# Minibinder design against a bacterial CopG family transcriptional regulator

Target sequence: MATTPFSFRIDTDTKAKLEEWAVRENRSASSLAQLAIDEYLDQKAYKRECILQALDEAKKGVFISENAMDAWVDSWGTDNELPAPDPDIFPDKSAA

Starting minibinder: SAFFNLLKILLQLLMIRMSKSSAKSLYNKVREAFENGDKKEAKKALREIVEALEEVYPDDDDVDEVAEAMREFIDSL

A model of the two together, with the target as the first chain:
């Protein structure tokens, strides 16, 4: 909501592409640039969080089963797409 | 093992930059190789996933860490 000025130099070709896409999508170039920056930052944060969580879960000996993975992947493109699975295998002294 | 935990993350990251259809195809190559007991093909299919990830996320330290973890698992097969 609050905005602050931020300026930088960009390649002329990049600016031309940005302006062209802004016209195609019926929005200002600055609005499209803001959207692109937000999406980049959101993806970067999401990627890091996912990686750190997966490594932490593996350290704790908490795992995702093959059945859960198969069900998830098999659901893609169906009427009932499943969310990405949570771990469903927990520490067991007898596990090999 | 951490295998499916890592594979879940690889697929989630790939789907940000590629279609679910393409990501599903990569997963199915791994699934089929394991179902057939073909270790050599399974390693090849897993390396294909790791290479695809590195291609869509060039020069990304976090992706490099996950890719290395998966490669270590592949080498242990």

All structures and binding outcomes here are computational predictions, and none comes from an assay.

## The target's tryptophans and Lys47

The first candidate changes the binder's Ala2 to Val and Met15 to Phe. Ala2 grazes the target's Ala58 and Phe63, while Met15, in helix 1, lies against the target's Trp72 and Trp76. The pair is predicted to weaken binding, so the starting design stays. Both new residues keep the same partners, though binder Ile9 loses target Cys50. A rigid ring may fit the tryptophans less well than flexible methionine, but either change could be responsible.

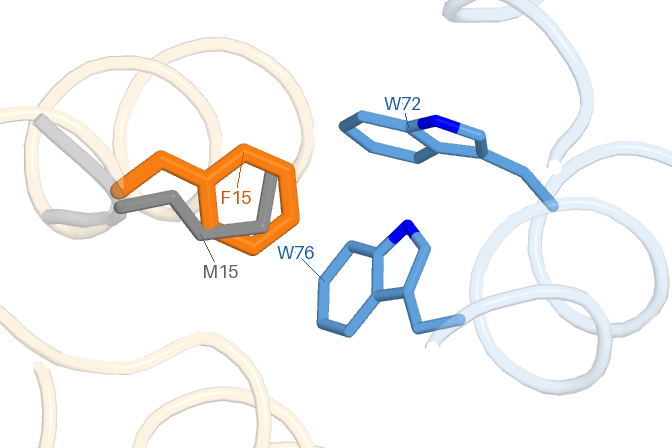
Met15 to Phe beside target Trp72 and Trp76, with the old side chain gray, the new one orange and target residues blue. Dashes in these pictures mark polar contacts in a single prediction; the text goes by what most predictions agree on, which may be fewer bonds.

Next comes Asp60 to Asn, in a binder loop where the aspartate forms a salt bridge with target Lys47. Computed binding goes down, and Asp60 stays. Asparagine only brushes target Lys44. Since it has nearly the same shape, the lost charge is the likely cause.

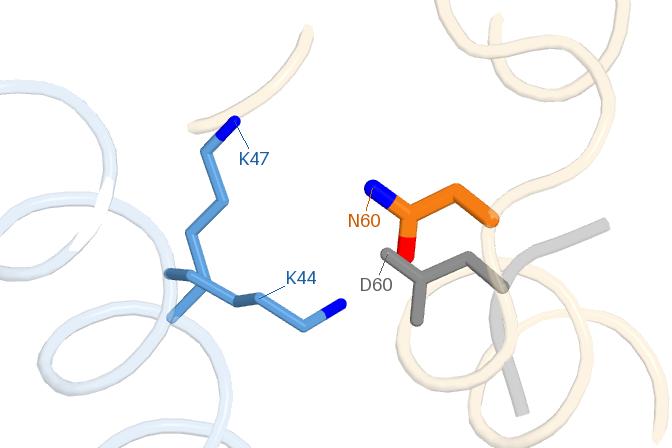
Asp60 to Asn, with target Lys44 and Lys47.

## Helix 4, helix 2 and the end of helix 1

Phe73 to Glu replaces a residue in the binder's helix 4 that has no lasting contact with the target. This candidate is a better predicted binder and becomes the best design so far. Glu73 makes no lasting contact either, so the interface does not explain the gain.

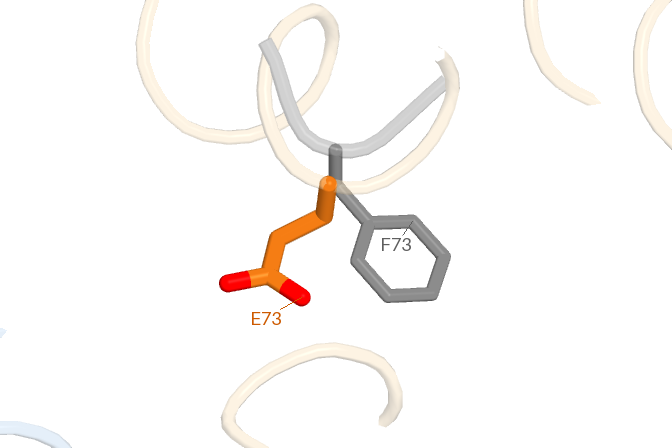
Phe73 to Glu, with no target residue near enough to draw.

In the binder's helix 2, Lys24 to Arg alters a side chain resting on target Val73 and Trp76. Predicted binding is about the same, and Lys24 is kept. Arginine preserves those contacts and hydrogen-bonds to the backbone of both residues, while binder Leu11 loses touch with Trp76. Bonds at an exposed edge may gain little over bonds to water.

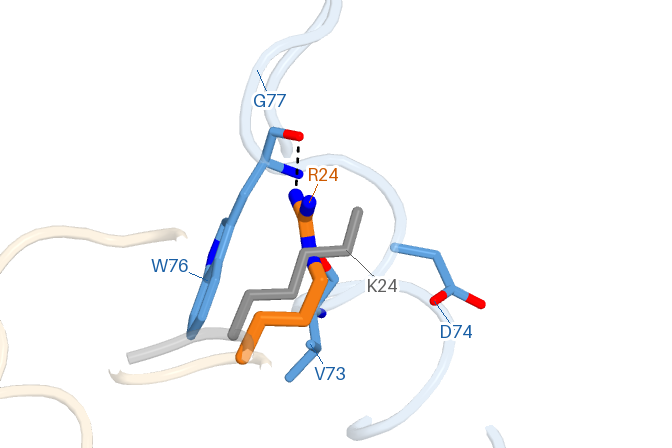
Lys24 to Arg, with target Val73, Asp74 and Trp76.

The following candidate pairs Ile16 to Leu with Glu65 to Asp. The binder's Ile16 touches target Gln43, and its Glu65 just reaches target Leu55. Expected affinity hardly moves, and neither change is adopted. Neither replacement holds a contact with the target, which suggests that the original contacts contribute little.

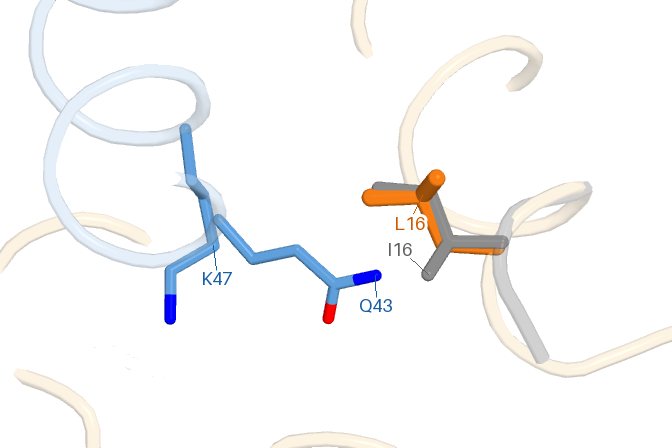
Ile16 to Leu, with target Gln43 and Lys47.

## Helix 1 and the target's Cys50 to Ala58 stretch

Leu6 to Phe enlarges a helix 1 residue that has no regular partner on the target. The change is expected to enhance affinity and joins Glu73 in the best design so far. The ring reaches target Ala54, Leu55 and Ala58, and binder Ala2 settles against Ala58 and Phe63, although binder Leu11 loses Trp72. The small alanines probably leave room for a ring to cover nonpolar surface that leucine misses.

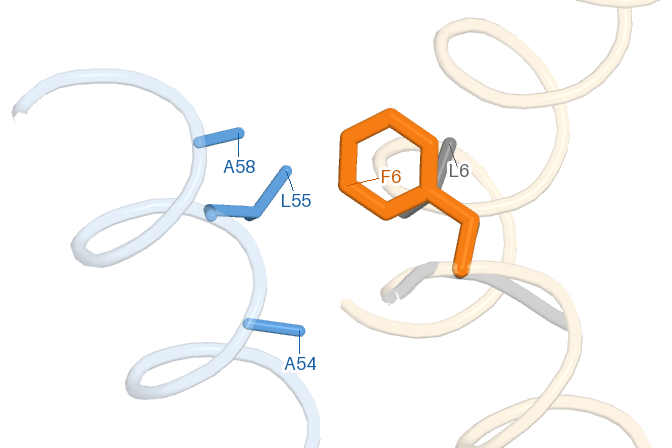
Leu6 to Phe, with target Ala54, Leu55 and Ala58.

Further along helix 1, Ile9 to Val comes together with Gln12 to Lys. Ile9 sits against target Cys50, Ile51 and Ala54, and Gln12 against target Trp72. By the model, this candidate is more likely to bind, and both changes are carried forward. Val9 keeps Cys50 and Ile51 but gives up Ala54, while Lys12 spans Trp72 and target Ala84. Binder Asn5 also gains a hydrogen bond to target Glu57. The smaller valine may ease the fit, or lysine's long chain may cover more surface, but their effects cannot be separated here.

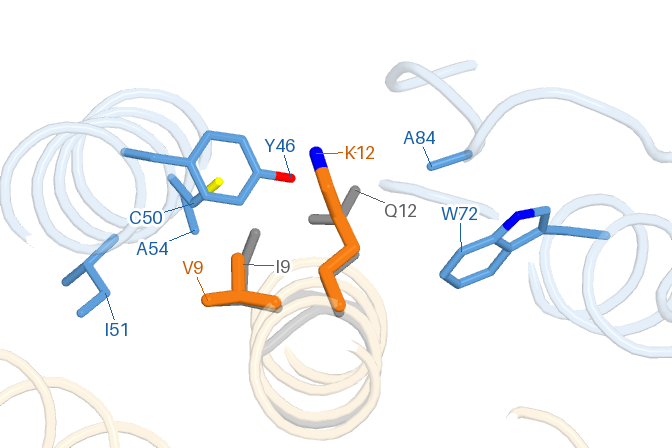
Ile9 to Val and Gln12 to Lys, with target Cys50, Ile51, Ala54, Trp72 and Ala84.

## The loops and the Trp76 edge

Tyr57 to Asp changes a binder loop residue that leans on target Lys47. Computed binding stays about level, so Tyr57 remains. Asp57 keeps the contact and adds a salt bridge to Lys47, and binder Asp60 picks up one with target Lys44. Asp60 already pairs with Lys47, so another acid may have little to add.

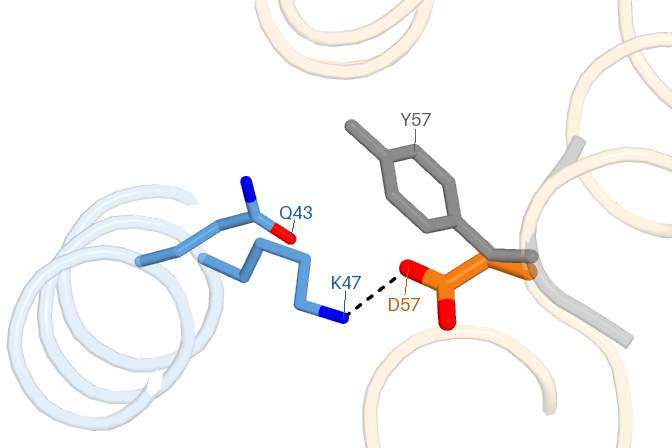
Tyr57 to Asp, with target Gln43 and Lys47.

Ala2 to His and Ala23 to Phe enlarge two small binder residues at once. Ala2 lies against target Ala58 and Phe63, and Ala23, in helix 2, against target Trp76. The result is a far poorer predicted binder, and both alanines stay. His2 keeps its partners and hydrogen-bonds to the backbone of Ala58, but Phe23 only skims Trp76, and binder Asn5 loses its bond to target Glu57. A ring may be too bulky where alanine sits close to the tryptophan, though neither change is tried alone.

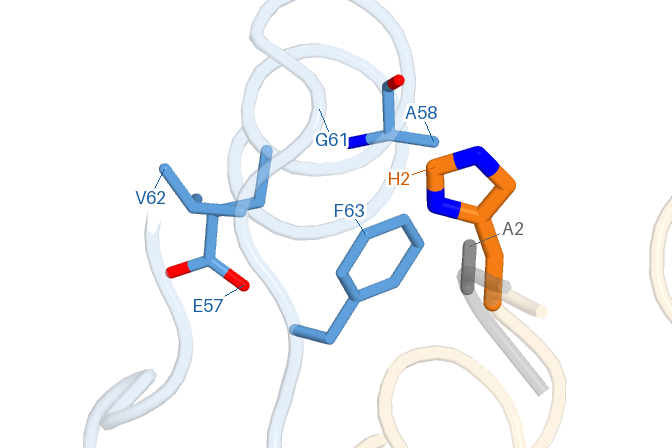
Ala2 to His, with target Glu57, Ala58, Val62 and Phe63.

Met15 to Tyr returns to the binder residue that touches both Trp72 and Trp76 of the target. It is expected to reduce affinity and is dropped. Tyrosine contacts only Trp76. Binder Lys12 gains a hydrogen bond to target Tyr46, while the bond from binder Asn5 to target Glu57 disappears. Together with the earlier Phe candidate, this suggests that a flexible chain fits the two tryptophans better than a ring does.

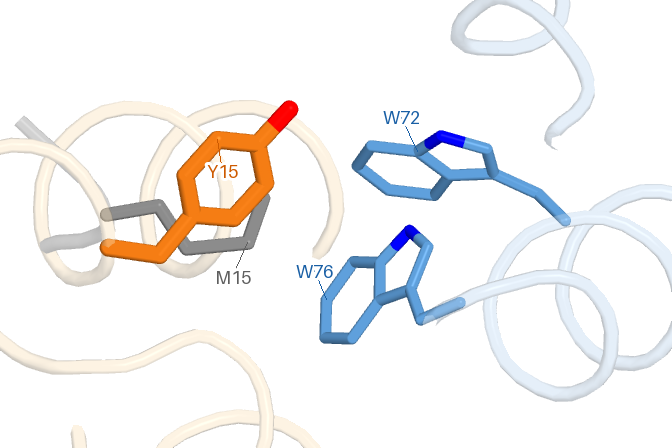
Met15 to Tyr, with target Trp72 and Trp76.

Lys24 to Trp puts a large ring where the binder's lysine meets target Val73 and Trp76. Predicted binding is essentially unchanged, and the lysine stays. Tryptophan touches the same residues, while binder Ile16 and Arg31 lose close contact with target Gln43 and Asp70, respectively. With Lys, Arg and Trp all comparable, the position seems to need neither charge nor a particular shape.

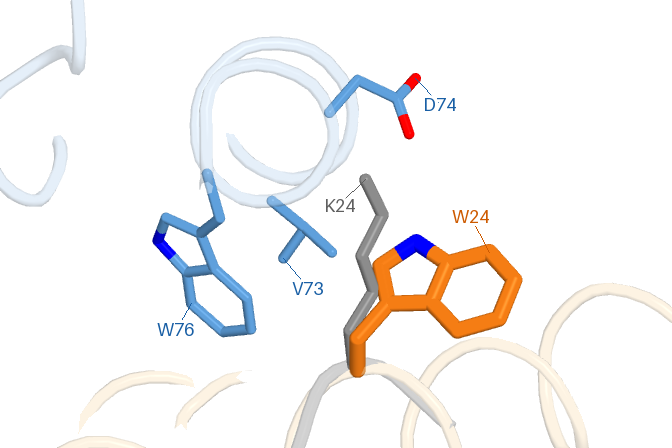
Lys24 to Trp, with target Val73, Asp74 and Trp76.

## Helix 1 and the loop facing Lys47

Another candidate combines Phe6 to Leu, a reversion, with Tyr57 to His. The binder's Phe6 covers target Ala54, Leu55 and Ala58, and its Tyr57 rests on target Lys47. The model finds it about as likely to bind, and the best design so far stands. Leu6 loses the nonpolar patch, while His57 hydrogen-bonds to Lys47 and binder Lys12 reaches target Tyr46 and Cys50. These gains may offset the loss, or Phe6 may matter less once Val9 and Lys12 are present.

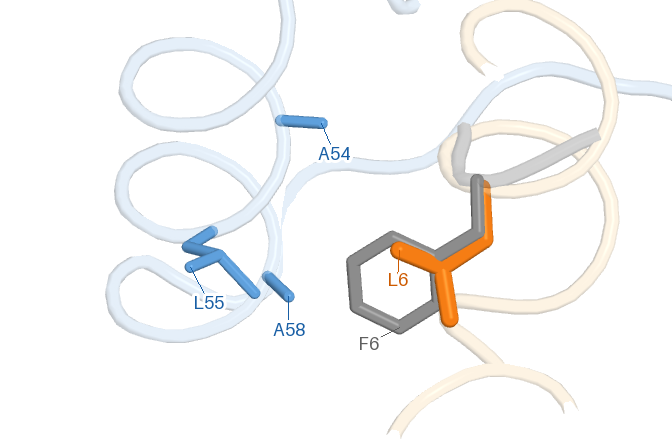
Phe6 to Leu, with target Ala54, Leu55 and Ala58.

Asn5 to Lys replaces a helix 1 residue that hydrogen-bonds to target Glu57 and to the backbone of target Val62 and Ile64, while touching Phe63 and Ile64. Computed binding falls, so Asn5 is retained. Lysine lies along target Glu57, Ala58 and Phe63 but makes none of those bonds, and no salt bridge with Glu57. Asparagine's short amide can both donate and accept hydrogen bonds, which probably suits the exposed backbone of this target loop.

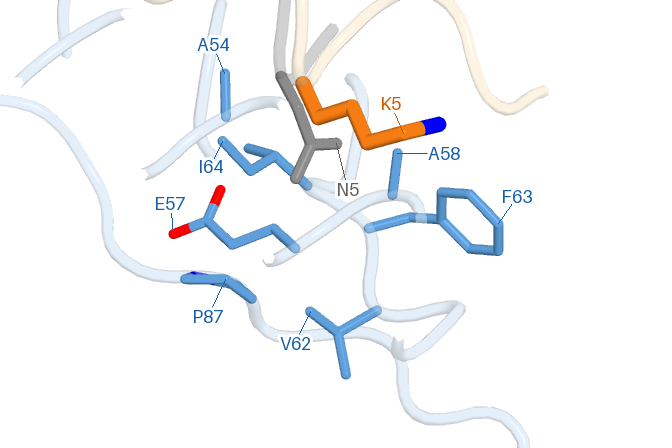
Asn5 to Lys, with target Glu57, Ala58, Val62, Phe63 and Ile64.

Tyr57 to Trp widens the binder ring that rests on target Lys47. Expected affinity is much the same, and the change is not kept. Trp57 still touches Lys47, now joined by binder Val63, and binder Asp60 pairs with target Lys44. As with Asp57, the extra contacts bring no predicted gain, suggesting a tolerant position.

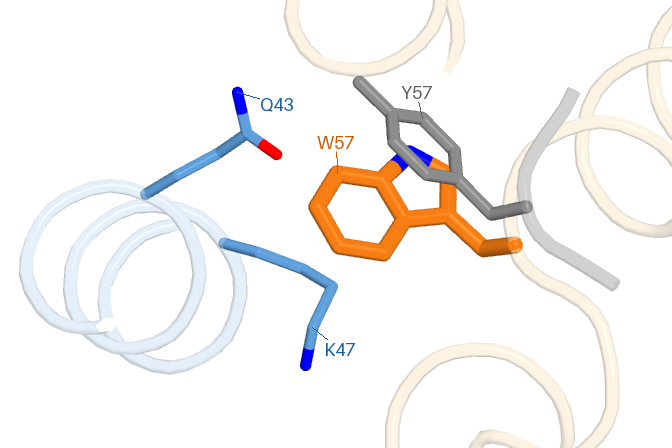
Tyr57 to Trp, with target Gln43 and Lys47.

## The surface from Met69 to Ala84, and Arg48

Lys12 to Leu removes the charge from a binder residue lying across target Trp72 and Ala84. Computed binding holds roughly steady, and Lys12 stays. Leucine touches the same partners, so lysine probably serves here through its hydrocarbon chain more than its charge.

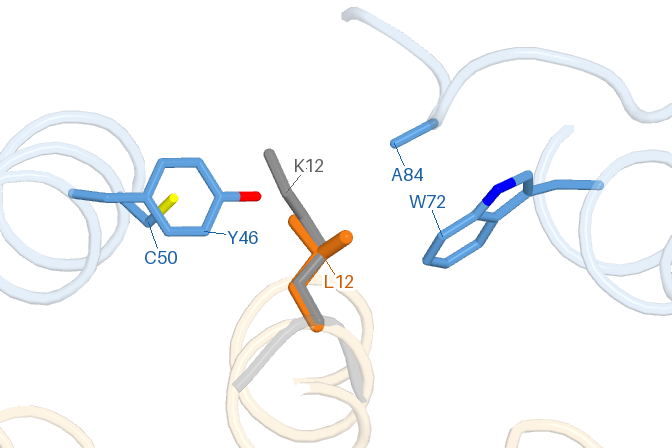
Lys12 to Leu, with target Tyr46, Cys50, Trp72 and Ala84.

Tyr27 to Glu is tried with Asp62 to Glu. The binder's Tyr27, in helix 2, covers target Met69 and Val73 and hydrogen-bonds to Asp70, while its Asp62, in helix 4, forms a salt bridge with target Arg48. The combination is predicted to weaken binding and is set aside. Glu62 keeps the bridge and also touches target Ile51. Glu27 loses Met69 and the hydrogen bond, and puts a negative charge beside Asp70. That repulsion and the missing ring are the likelier cause, though the changes are only seen together.

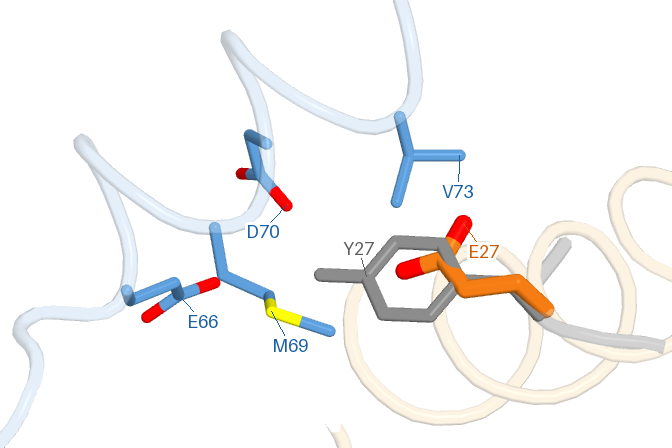
Tyr27 to Glu, with target Glu66, Met69, Asp70 and Val73.

## The whole interface

The best design overall carries Leu6 to Phe, Ile9 to Val, Gln12 to Lys and Phe73 to Glu. It is a far better predicted binder than the starting design, and its interface is modelled with confidence.

Final sequence: SAFFNFLKVLLKLLMIRMSKSSAKSLYNKVREAFENGDKKEAKKALREIVEALEEVYPDDDDVDEVAEAMREEIDSL

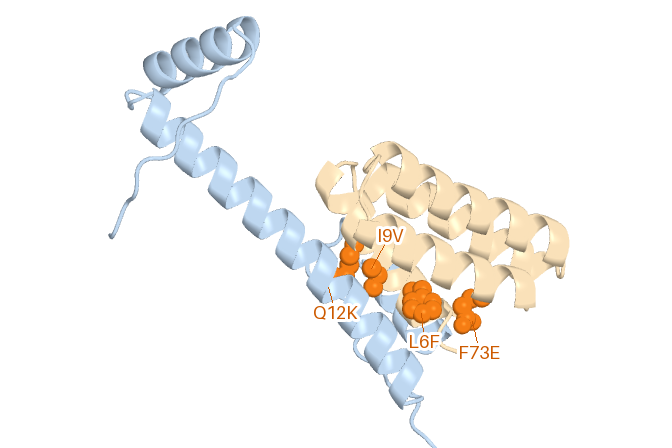
The final complex, with the target pale blue, the binder pale orange and side chains that differ from the start as orange spheres.

The predictions favor a largely nonpolar face on the binder's helix 1: a ring at position 6 over target Ala54, Leu55 and Ala58, at least when first added, Val9 against Cys50 and Ile51, Lys or Leu at 12 on Trp72, and flexible Met15 across Trp72 and Trp76. Binder Phe4, Leu7, Lys8 and Leu13 complete this face but are never varied.

Around it, the model favors the binder's Asn5 amide for the target backbone at Val62 and Ile64, an acid at 60 for target Lys47, and probably Tyr27 over target Met69, Val73 and Asp70. Binder Asp62 and Arg31 supply opposite charges to target Arg48 and to Asp70 and Asp74, respectively. Binder positions 24 and 57 accept varied side chains, and Glu is preferred to Phe at 73 despite making no lasting contact.

The predictions argue against a ring at binder position 15, lysine at 5 and loss of the charge at 60. Less certainly, since the evidence comes from paired changes, they disfavor added bulk at 2 or 23 and an acid at 27 facing target Asp70.